Researcher: The target is a DUF6916 family protein from Caldimonas. Its site is a set of strands with neighbouring loops, and the binder is an 85-residue minibinder.

Target sequence: MPTSPSLEYFAGAMGSTFTLELQARPAAQAELKCVDQRVAMSEAHECFSLLFVLPSGVELPQALYTLRPADSADAWELLMTPVRPEADGRRCLEAVFHRHKQAPDKQ

Starting binder: SRRERRAKRLIKRILKLMVKAYESWRVKRFASGVPVKDDDEPIQAFARAWRLFQEAKKEKLASEEELERIEKLLKRLFKLLYEEN

Predicted structure:
Amino acid sequence: MPTSPSLEYFAGAMGSTFTLELQARPAAQAELKCVDQRVAMSEAHECFSLLFVLPSGVELPQALYTLRPADSADAWELLMTPVRPEADGRRCLEAVFHRHKQAPDKQ
Amino acid sequence: SRRERRAKRLIKRILKLMVKAYESWRVKRFASGVPVKDDDEPIQAFARAWRLFQEAKKEKLASEEELERIEKLLKRLFKLLYEEN
Repeated sequence: MPTSPSLEYFAGAMGSTFTLELQARPAAQAELKCVDQRVAMSEAHECFSLLFVLPSGVELPQALYTLRPADSADAWELLMTPVRPEADGRRCLEAVFHRHKQAPDKQ
Repeated sequence: SRRERRAKRLIKRILKLMVKAYESWRVKRFASGVPVKDDDEPIQAFARAWRLFQEAKKEKLASEEELERIEKLLKRLFKLLYEEN
């Protein structure tokens, strides 16, 4: 079983709010704003990035966060890094995946 | 210059992430003897370094010689994390 969800899952979840935890404590709610495909190092791999927007006034450092969707008991660990803020000043975190492609007939 | 300062910060971040990926991989292998999984911290640190490297390469923020050296290190790290793990 994969330990984290697919690019397709995240693409369908754009606009949704997730809970970020740090060291088993809630750190913030975050909105998934962008899912972008990126160039992978090899053709056997995929690379994509997730951009999360934090609420106004919230600033979080680079760390390994637990990401939880609002409507399930799922949890995934993501290394998230501050990136350029939104035009309105809200802070953003980015996570990047680089993993083997799943064969289409194994979905 | 601003561009040179941005370039130095970006290169430094790439190298730090590569060290983090390697050290995190070592710790997990030493502690458990089990291979790291595709989305464990060492892999995500590598993925971040690779994304930043692609930015540095696209914007030509370092010499071709320096970019080639960093790419060779990233390829060795890729082999370690995905092939020799």

How do they meet?

Modeller: Every structure and binding outcome here is computed, and none is measured. The binder's second helix lies across the strands, with Ala47 against target Val96, Phe97 and His98. The preceding loop reaches target Ser4 and Arg99, and the third helix covers target Met41, His45 and His98. Each mutant makes swaps in the incumbent, the best binder so far.

Researcher: Does Glu41→Ala + Leu74→Val leave binding better or worse?

Modeller: Neither; predicted binding is about equal, so the starting design stays. In the second helix, Ala41 touches target Leu64 as glutamate does, suggesting that this contact needs no charge. In the third, Val74 sits more firmly against target Met41, with no net benefit.

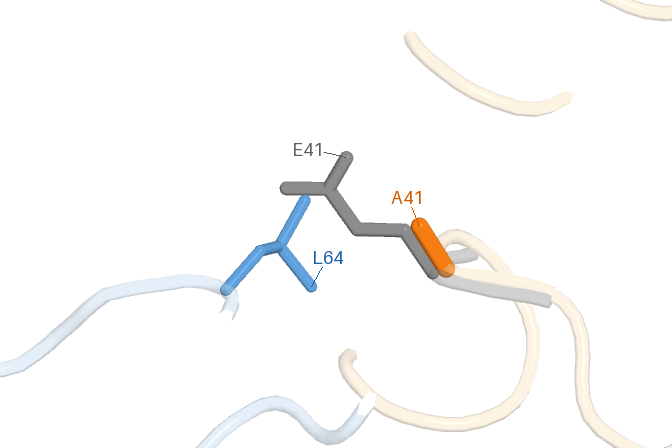
Glu41→Ala beside target Leu64, with the old side chain gray, the new one orange and target residues blue. The close-ups each come from a single predicted structure, whose polar contacts are dashed; the discussion ignores those that don't recur across predictions.

Researcher: Characterise the outcome of Leu17→Asp + Leu80→Arg.

Modeller: Predicted binding improves, and this becomes the incumbent. Leu17, in the first helix, only grazes target Gln62 and Leu79, whereas aspartate hydrogen-bonds to Gln62. Binder Asp38 also gains a hydrogen bond to target His100. Position 80, in the third helix, makes no lasting contact either way. The new polar contacts plausibly help, though neither swap is tested alone.

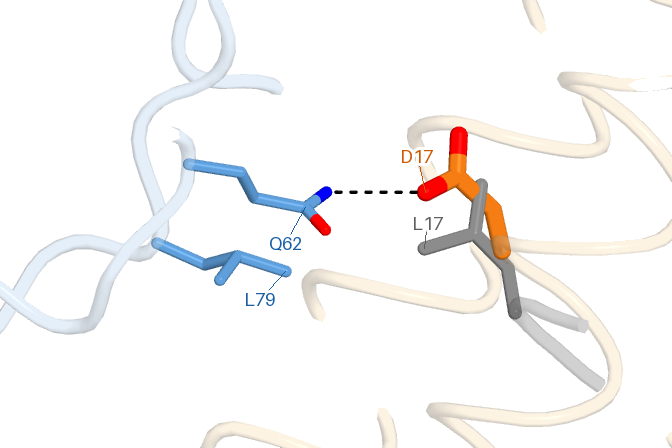
Leu17→Asp with target Gln62 and Leu79.

Researcher: Rank Asp39→Tyr + Ile43→Val + Arg48→Lys against the incumbent.

Modeller: The incumbent is predicted to bind far more strongly. In the binder loop, Tyr39 trades a salt bridge with target Arg99 for packing against Ser4, Leu78 and Phe97. In the second helix, Lys48 keeps the salt bridge to target Glu94 but loses Val96, while position 43 still just brushes target His98. Binder Asp17 and Lys20 lose contacts too, so the damage may be distributed.

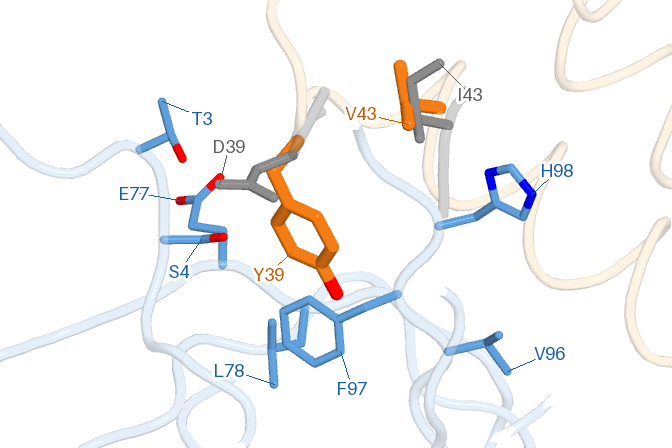
Asp39→Tyr + Ile43→Val near target Ser4, Leu78, Phe97 and His98.

Researcher: Is binding better or worse with Arg13→Tyr + Ala45→Pro?

Modeller: Far worse, by prediction. In the first helix, Tyr13 skims target Gln62 and Leu79, where arginine has no stable contact. Pro45 presses closer to target Leu79 than alanine does, but binder Asp17 and Lys20 lose their hold on that patch. Proline lacks a backbone amide hydrogen and may distort the second helix.

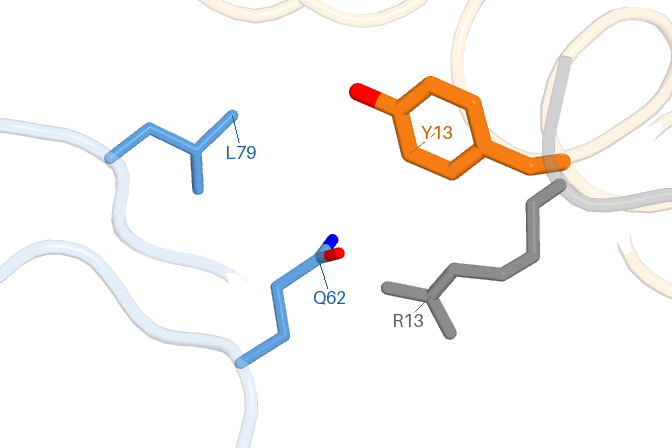
Arg13→Tyr near target Gln62 and Leu79, with the old binder laid onto the new pose.

Researcher: What is the outcome of Glu41→Asp + Ile43→Val + Tyr82→Asn?

Modeller: Modelled binding is greatly impaired. Tyr82, in the third helix, lies against target His45 and His100 and hydrogen-bonds to both backbone and side chain of His98. Asparagine keeps none of this, probably for lack of reach. Asp41 also draws back from target Leu64, and Val43 remains marginal. I suspect the tyrosine most, but it is not isolated.

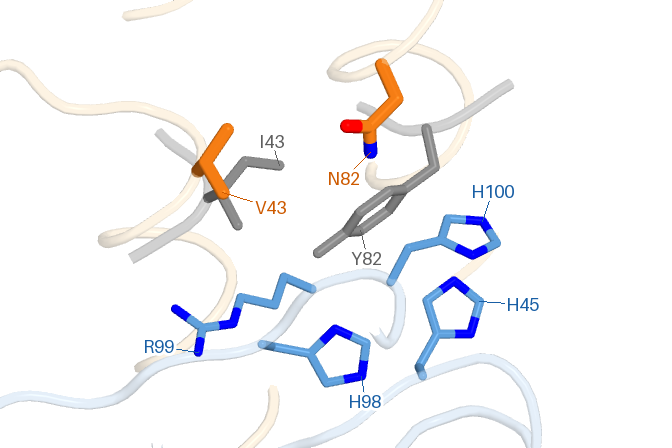
Tyr82→Asn + Ile43→Val with target His45, His98, Arg99 and His100.

Researcher: Which binds more strongly, Arg48→Lys + Phe78→His or the incumbent?

Modeller: The incumbent, the prediction says. Lys48 again retains target Thr81 and Glu94 but gives up Val96. Phe78, in the third helix, spans target Met41, His45 and His98, while the smaller, more polar histidine reaches only Met41. Either loss of packing could be responsible.

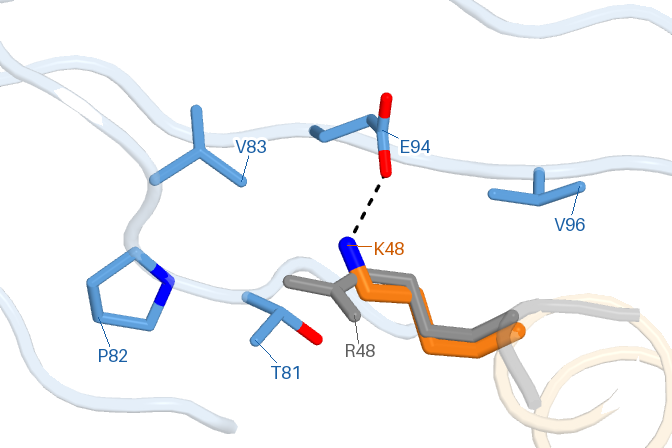
Arg48→Lys with target Thr81, Glu94 and Val96.

Researcher: Tell me whether Arg13→Asn + Asp39→Trp + Ala47→Arg helps or hurts.

Modeller: It is predicted to hurt greatly. No reliable bound arrangement emerges, so the new contacts are unknown. Ala47 sits close against the target strands, where arginine may not fit, and tryptophan removes the charge that pairs with target Arg99. Arg13 has no regular contact to lose.

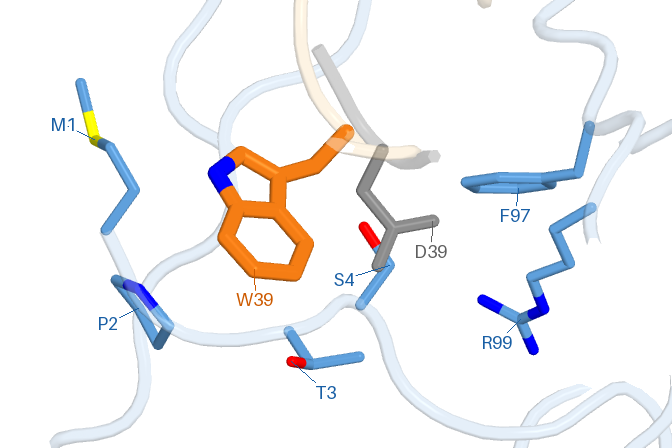
Asp39→Trp near target Ser4, Phe97 and Arg99, with the mutant laid onto the earlier design's pose.

Researcher: Characterise Phe46→Tyr + Ala47→Ile + Phe78→Tyr.

Modeller: Predicted binding is severely impaired, and the binder cannot be placed with confidence. In the incumbent, both phenylalanines rest against target Met41 and His98. Added hydroxyls could be costly to bury there, and branched isoleucine could crowd the space alanine fills.

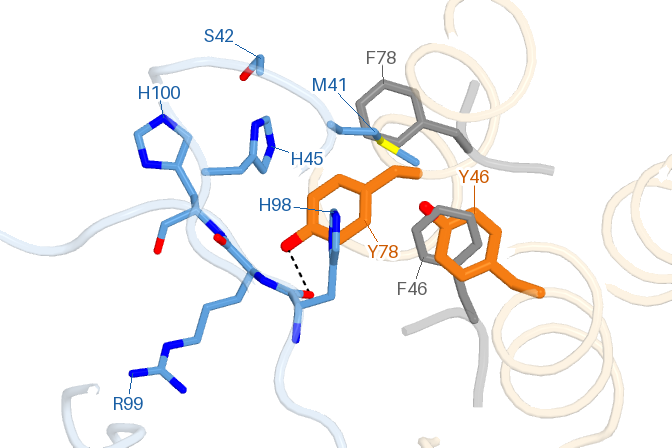
Phe78→Tyr + Phe46→Tyr with target Met41, His45 and His98.

Researcher: How does Asp38→Glu + Gln54→Val rank?

Modeller: The mutant appears stronger in the prediction, and both swaps carry forward. In the loop, Glu38 keeps the packing with target Arg99 and His100 and the bond to the His100 backbone, though not to its side chain. In the second helix, Val54 settles against target Val39, which glutamine hardly reaches. That hydrophobic contact is a plausible gain, but the credit belongs to the pair.

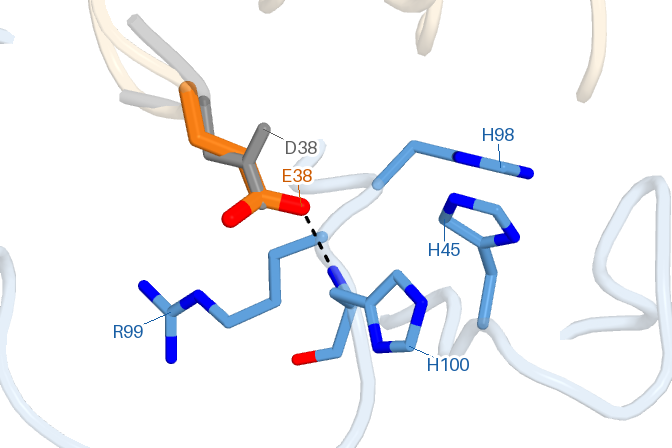
Asp38→Glu with target His45, His98, Arg99 and His100.

Researcher: Does Asp39→Arg + Lys75→Met + Tyr82→Gln bind better or worse?

Modeller: Far worse, as modelled, with no trustworthy complex to inspect. Arg39 puts a positive charge where aspartate pairs with target Arg99, and Gln82 removes the ring that reaches target His45 and His98. Either could hurt. Whether Met75 keeps lysine's contact between the third helix and target Met41 is unknown.

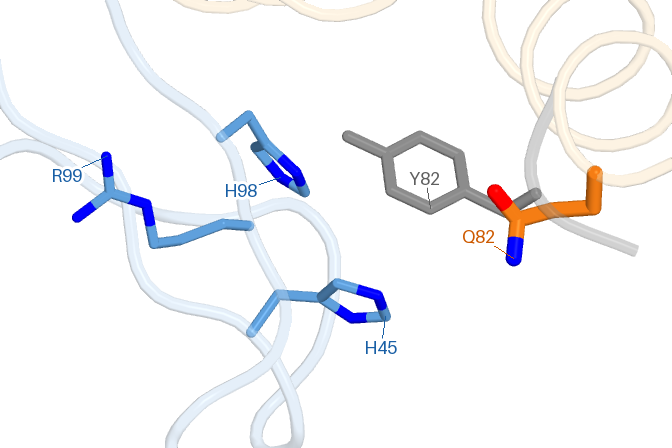
Tyr82→Gln near target His45, His98 and Arg99, with the mutant laid onto the earlier design's pose.

Researcher: What does Arg13→Lys + Val54→Ile do?

Modeller: Predicted binding is essentially unchanged, so the incumbent stays. Lys13 drops a faint contact with target Gln62, and Ile54 meets target Val39 as valine does. Either branched hydrophobic side chain seems to serve there.

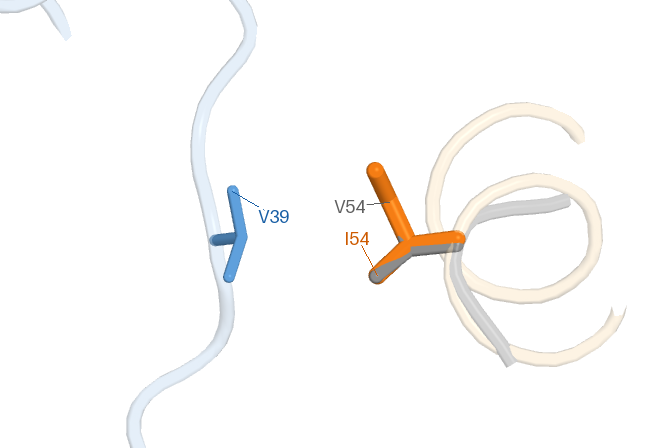
Val54→Ile beside target Val39.

Researcher: Rank Glu38→Gly + Arg69→Glu against the incumbent.

Modeller: The incumbent is expected to bind far more strongly. Gly38 lets go of target Arg99 and His100, and binder Asp39 stops packing against target Ser4. Glycine removes the side chain and may also loosen the loop. Position 69, in the third helix, stays clear of the target, although its charge reversal could act indirectly.

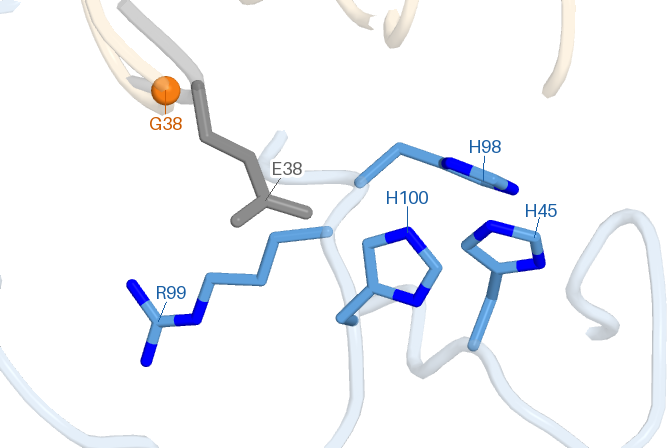
Glu38→Gly with target His45, His98, Arg99 and His100.

Researcher: Is Arg13→Glu + Asp40→Phe better or worse?

Modeller: Far worse in the prediction. Position 13 loses only its glancing contact with target Gln62, and loop position 40 engages the target in neither form, so direct contacts explain little. Binder Asp39, however, loses target Ser4 and Arg99, and binder Tyr82 loses target His45. Phenylalanine might be rearranging the loop.

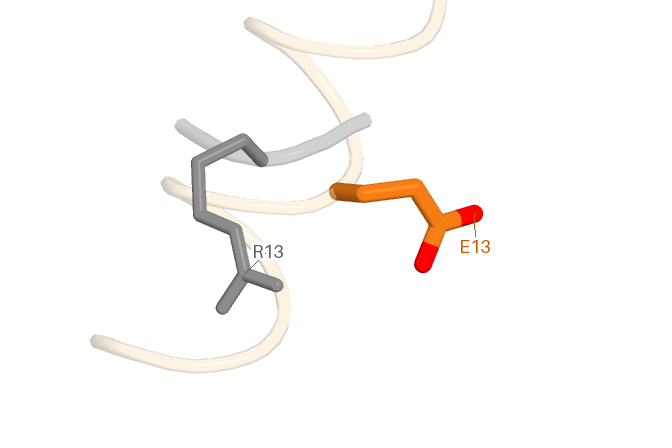
Arg13→Glu, with the old binder laid onto the new pose and no target residue close enough to draw.

Researcher: Describe the outcome of Asp17→Gln + Glu38→Tyr.

Modeller: Computed binding is impaired, although the local contacts look sound. Gln17 hydrogen-bonds to target Gln62, which Asp17 only grazes in this incumbent. Tyr38 keeps glutamate's contacts and adds a bond to the target Arg99 backbone. The cost may lie elsewhere: binder Phe46 loses target Met41, and binder Tyr82 loses target His45 and the His98 backbone.

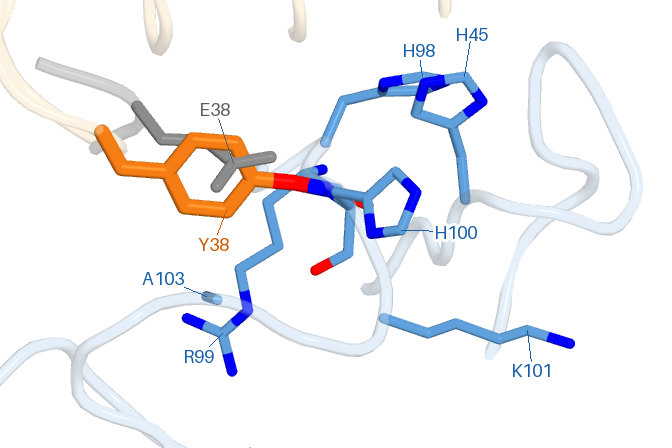
Glu38→Tyr with target His45, His98, Arg99 and His100.

Researcher: Which is stronger, Arg13→Glu + Lys20→Leu + Ile43→Thr or the incumbent?

Modeller: The mutant is predicted to be stronger and takes over. In the first helix, Leu20 replaces lysine against target Leu79, plausibly a better hydrophobic match, though the swaps are not separated. Glu13 and Thr43 shed marginal contacts, and binder Tyr82 gains packing against target His98. Binder Asp39 loses its salt bridge to target Arg99, so that pairing appears dispensable here. Glu13 is evidently tolerated, which points toward Phe40 in the earlier loss.

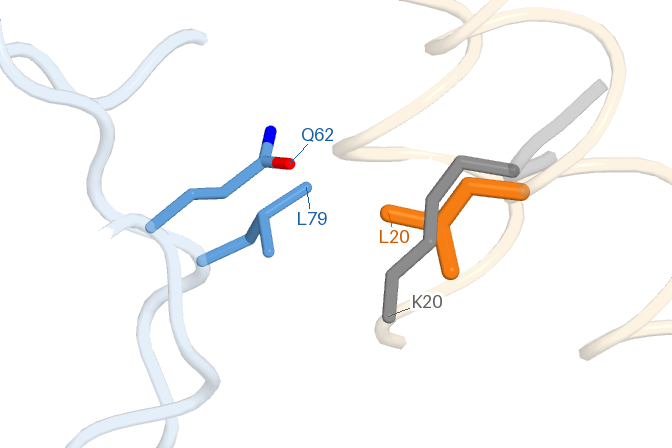
Lys20→Leu with target Gln62 and Leu79.

Researcher: Does Arg51→Lys + Leu74→Gln leave binding better or worse?

Modeller: Neither; modelled binding is about equal, and the incumbent stays. In the second helix, Lys51 preserves the salt bridge to target Glu94 and packing with Val96, and adds Ser49. Like arginine, it leaves a positive charge near target Arg38. Position 74 scarcely meets target Met41 either way.

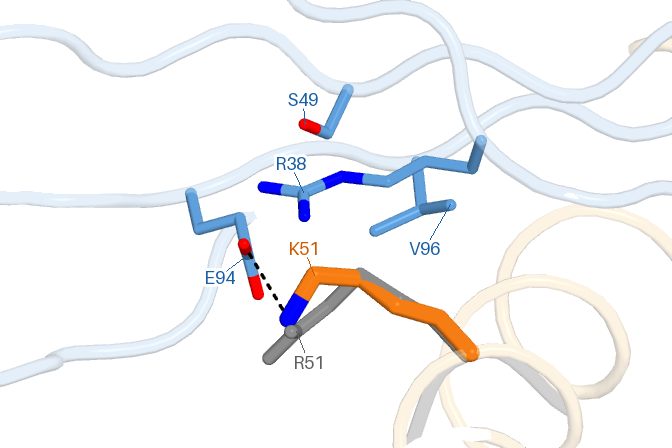
Arg51→Lys with target Arg38, Ser49, Glu94 and Val96.

Researcher: Characterise Glu38→Gln + Ala47→Val.

Modeller: Predicted binding is greatly impaired, and no dependable placement emerges. Gln38 removes a negative charge beside target Arg99 and His100, while Val47 adds bulk where alanine meets target Val96, Phe97 and His98. Every mutant enlarging position 47 fares this way, which suggests crowding, though each carries other swaps.

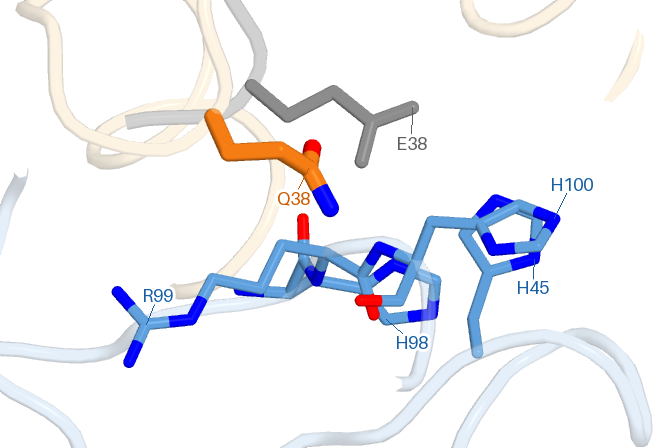
Glu38→Gln near target Arg99 and His100, with the mutant laid onto the earlier design's pose.

Researcher: Which design comes out best overall?

Modeller: The one carrying Arg13→Glu + Leu17→Asp + Lys20→Leu + Asp38→Glu + Ile43→Thr + Gln54→Val + Leu80→Arg. It is predicted to bind far better than the start, with a confidently modelled interface.

Final binder: SRRERRAKRLIKEILKDMVLAYESWRVKRFASGVPVKEDDEPTQAFARAWRLFVEAKKEKLASEEELERIEKLLKRLFKRLYEEN

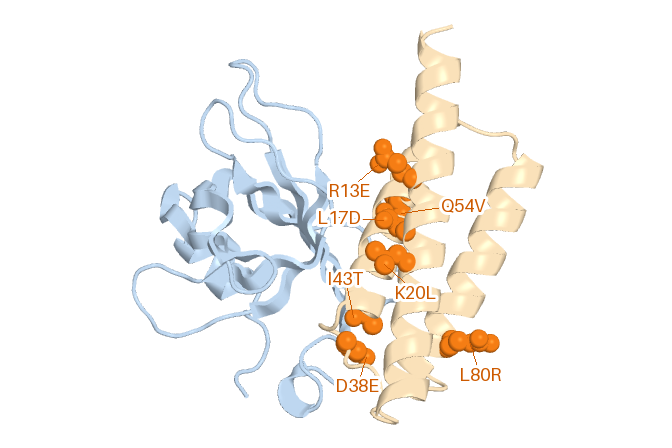
The whole final complex, with the target pale blue, the binder pale orange and side chains that differ from the start as orange spheres.

Researcher: What does this target want from a binder?

Modeller: The predictions favor a small Ala47 against the strands, with aromatic Phe46, Phe78 and Tyr82 around target Met41, His45 and His98. Binder Gln44 and Trp50 hydrogen-bond to the target backbone, though neither is varied. Binder Arg48 and either arginine or lysine at 51 pair with target Glu94.

At the edges, they favor acidic binder residues at 38 and 39, Asp17 facing target Gln62, Leu20 on target Leu79, and valine or isoleucine at 54 on target Val39. Since the swaps come in groups, these preferences are inferences. The changes to avoid, as predicted, are bulk at binder position 47, smaller polar residues at 78 or 82, glycine at 38, large replacements at 39 or 40, and proline at 45.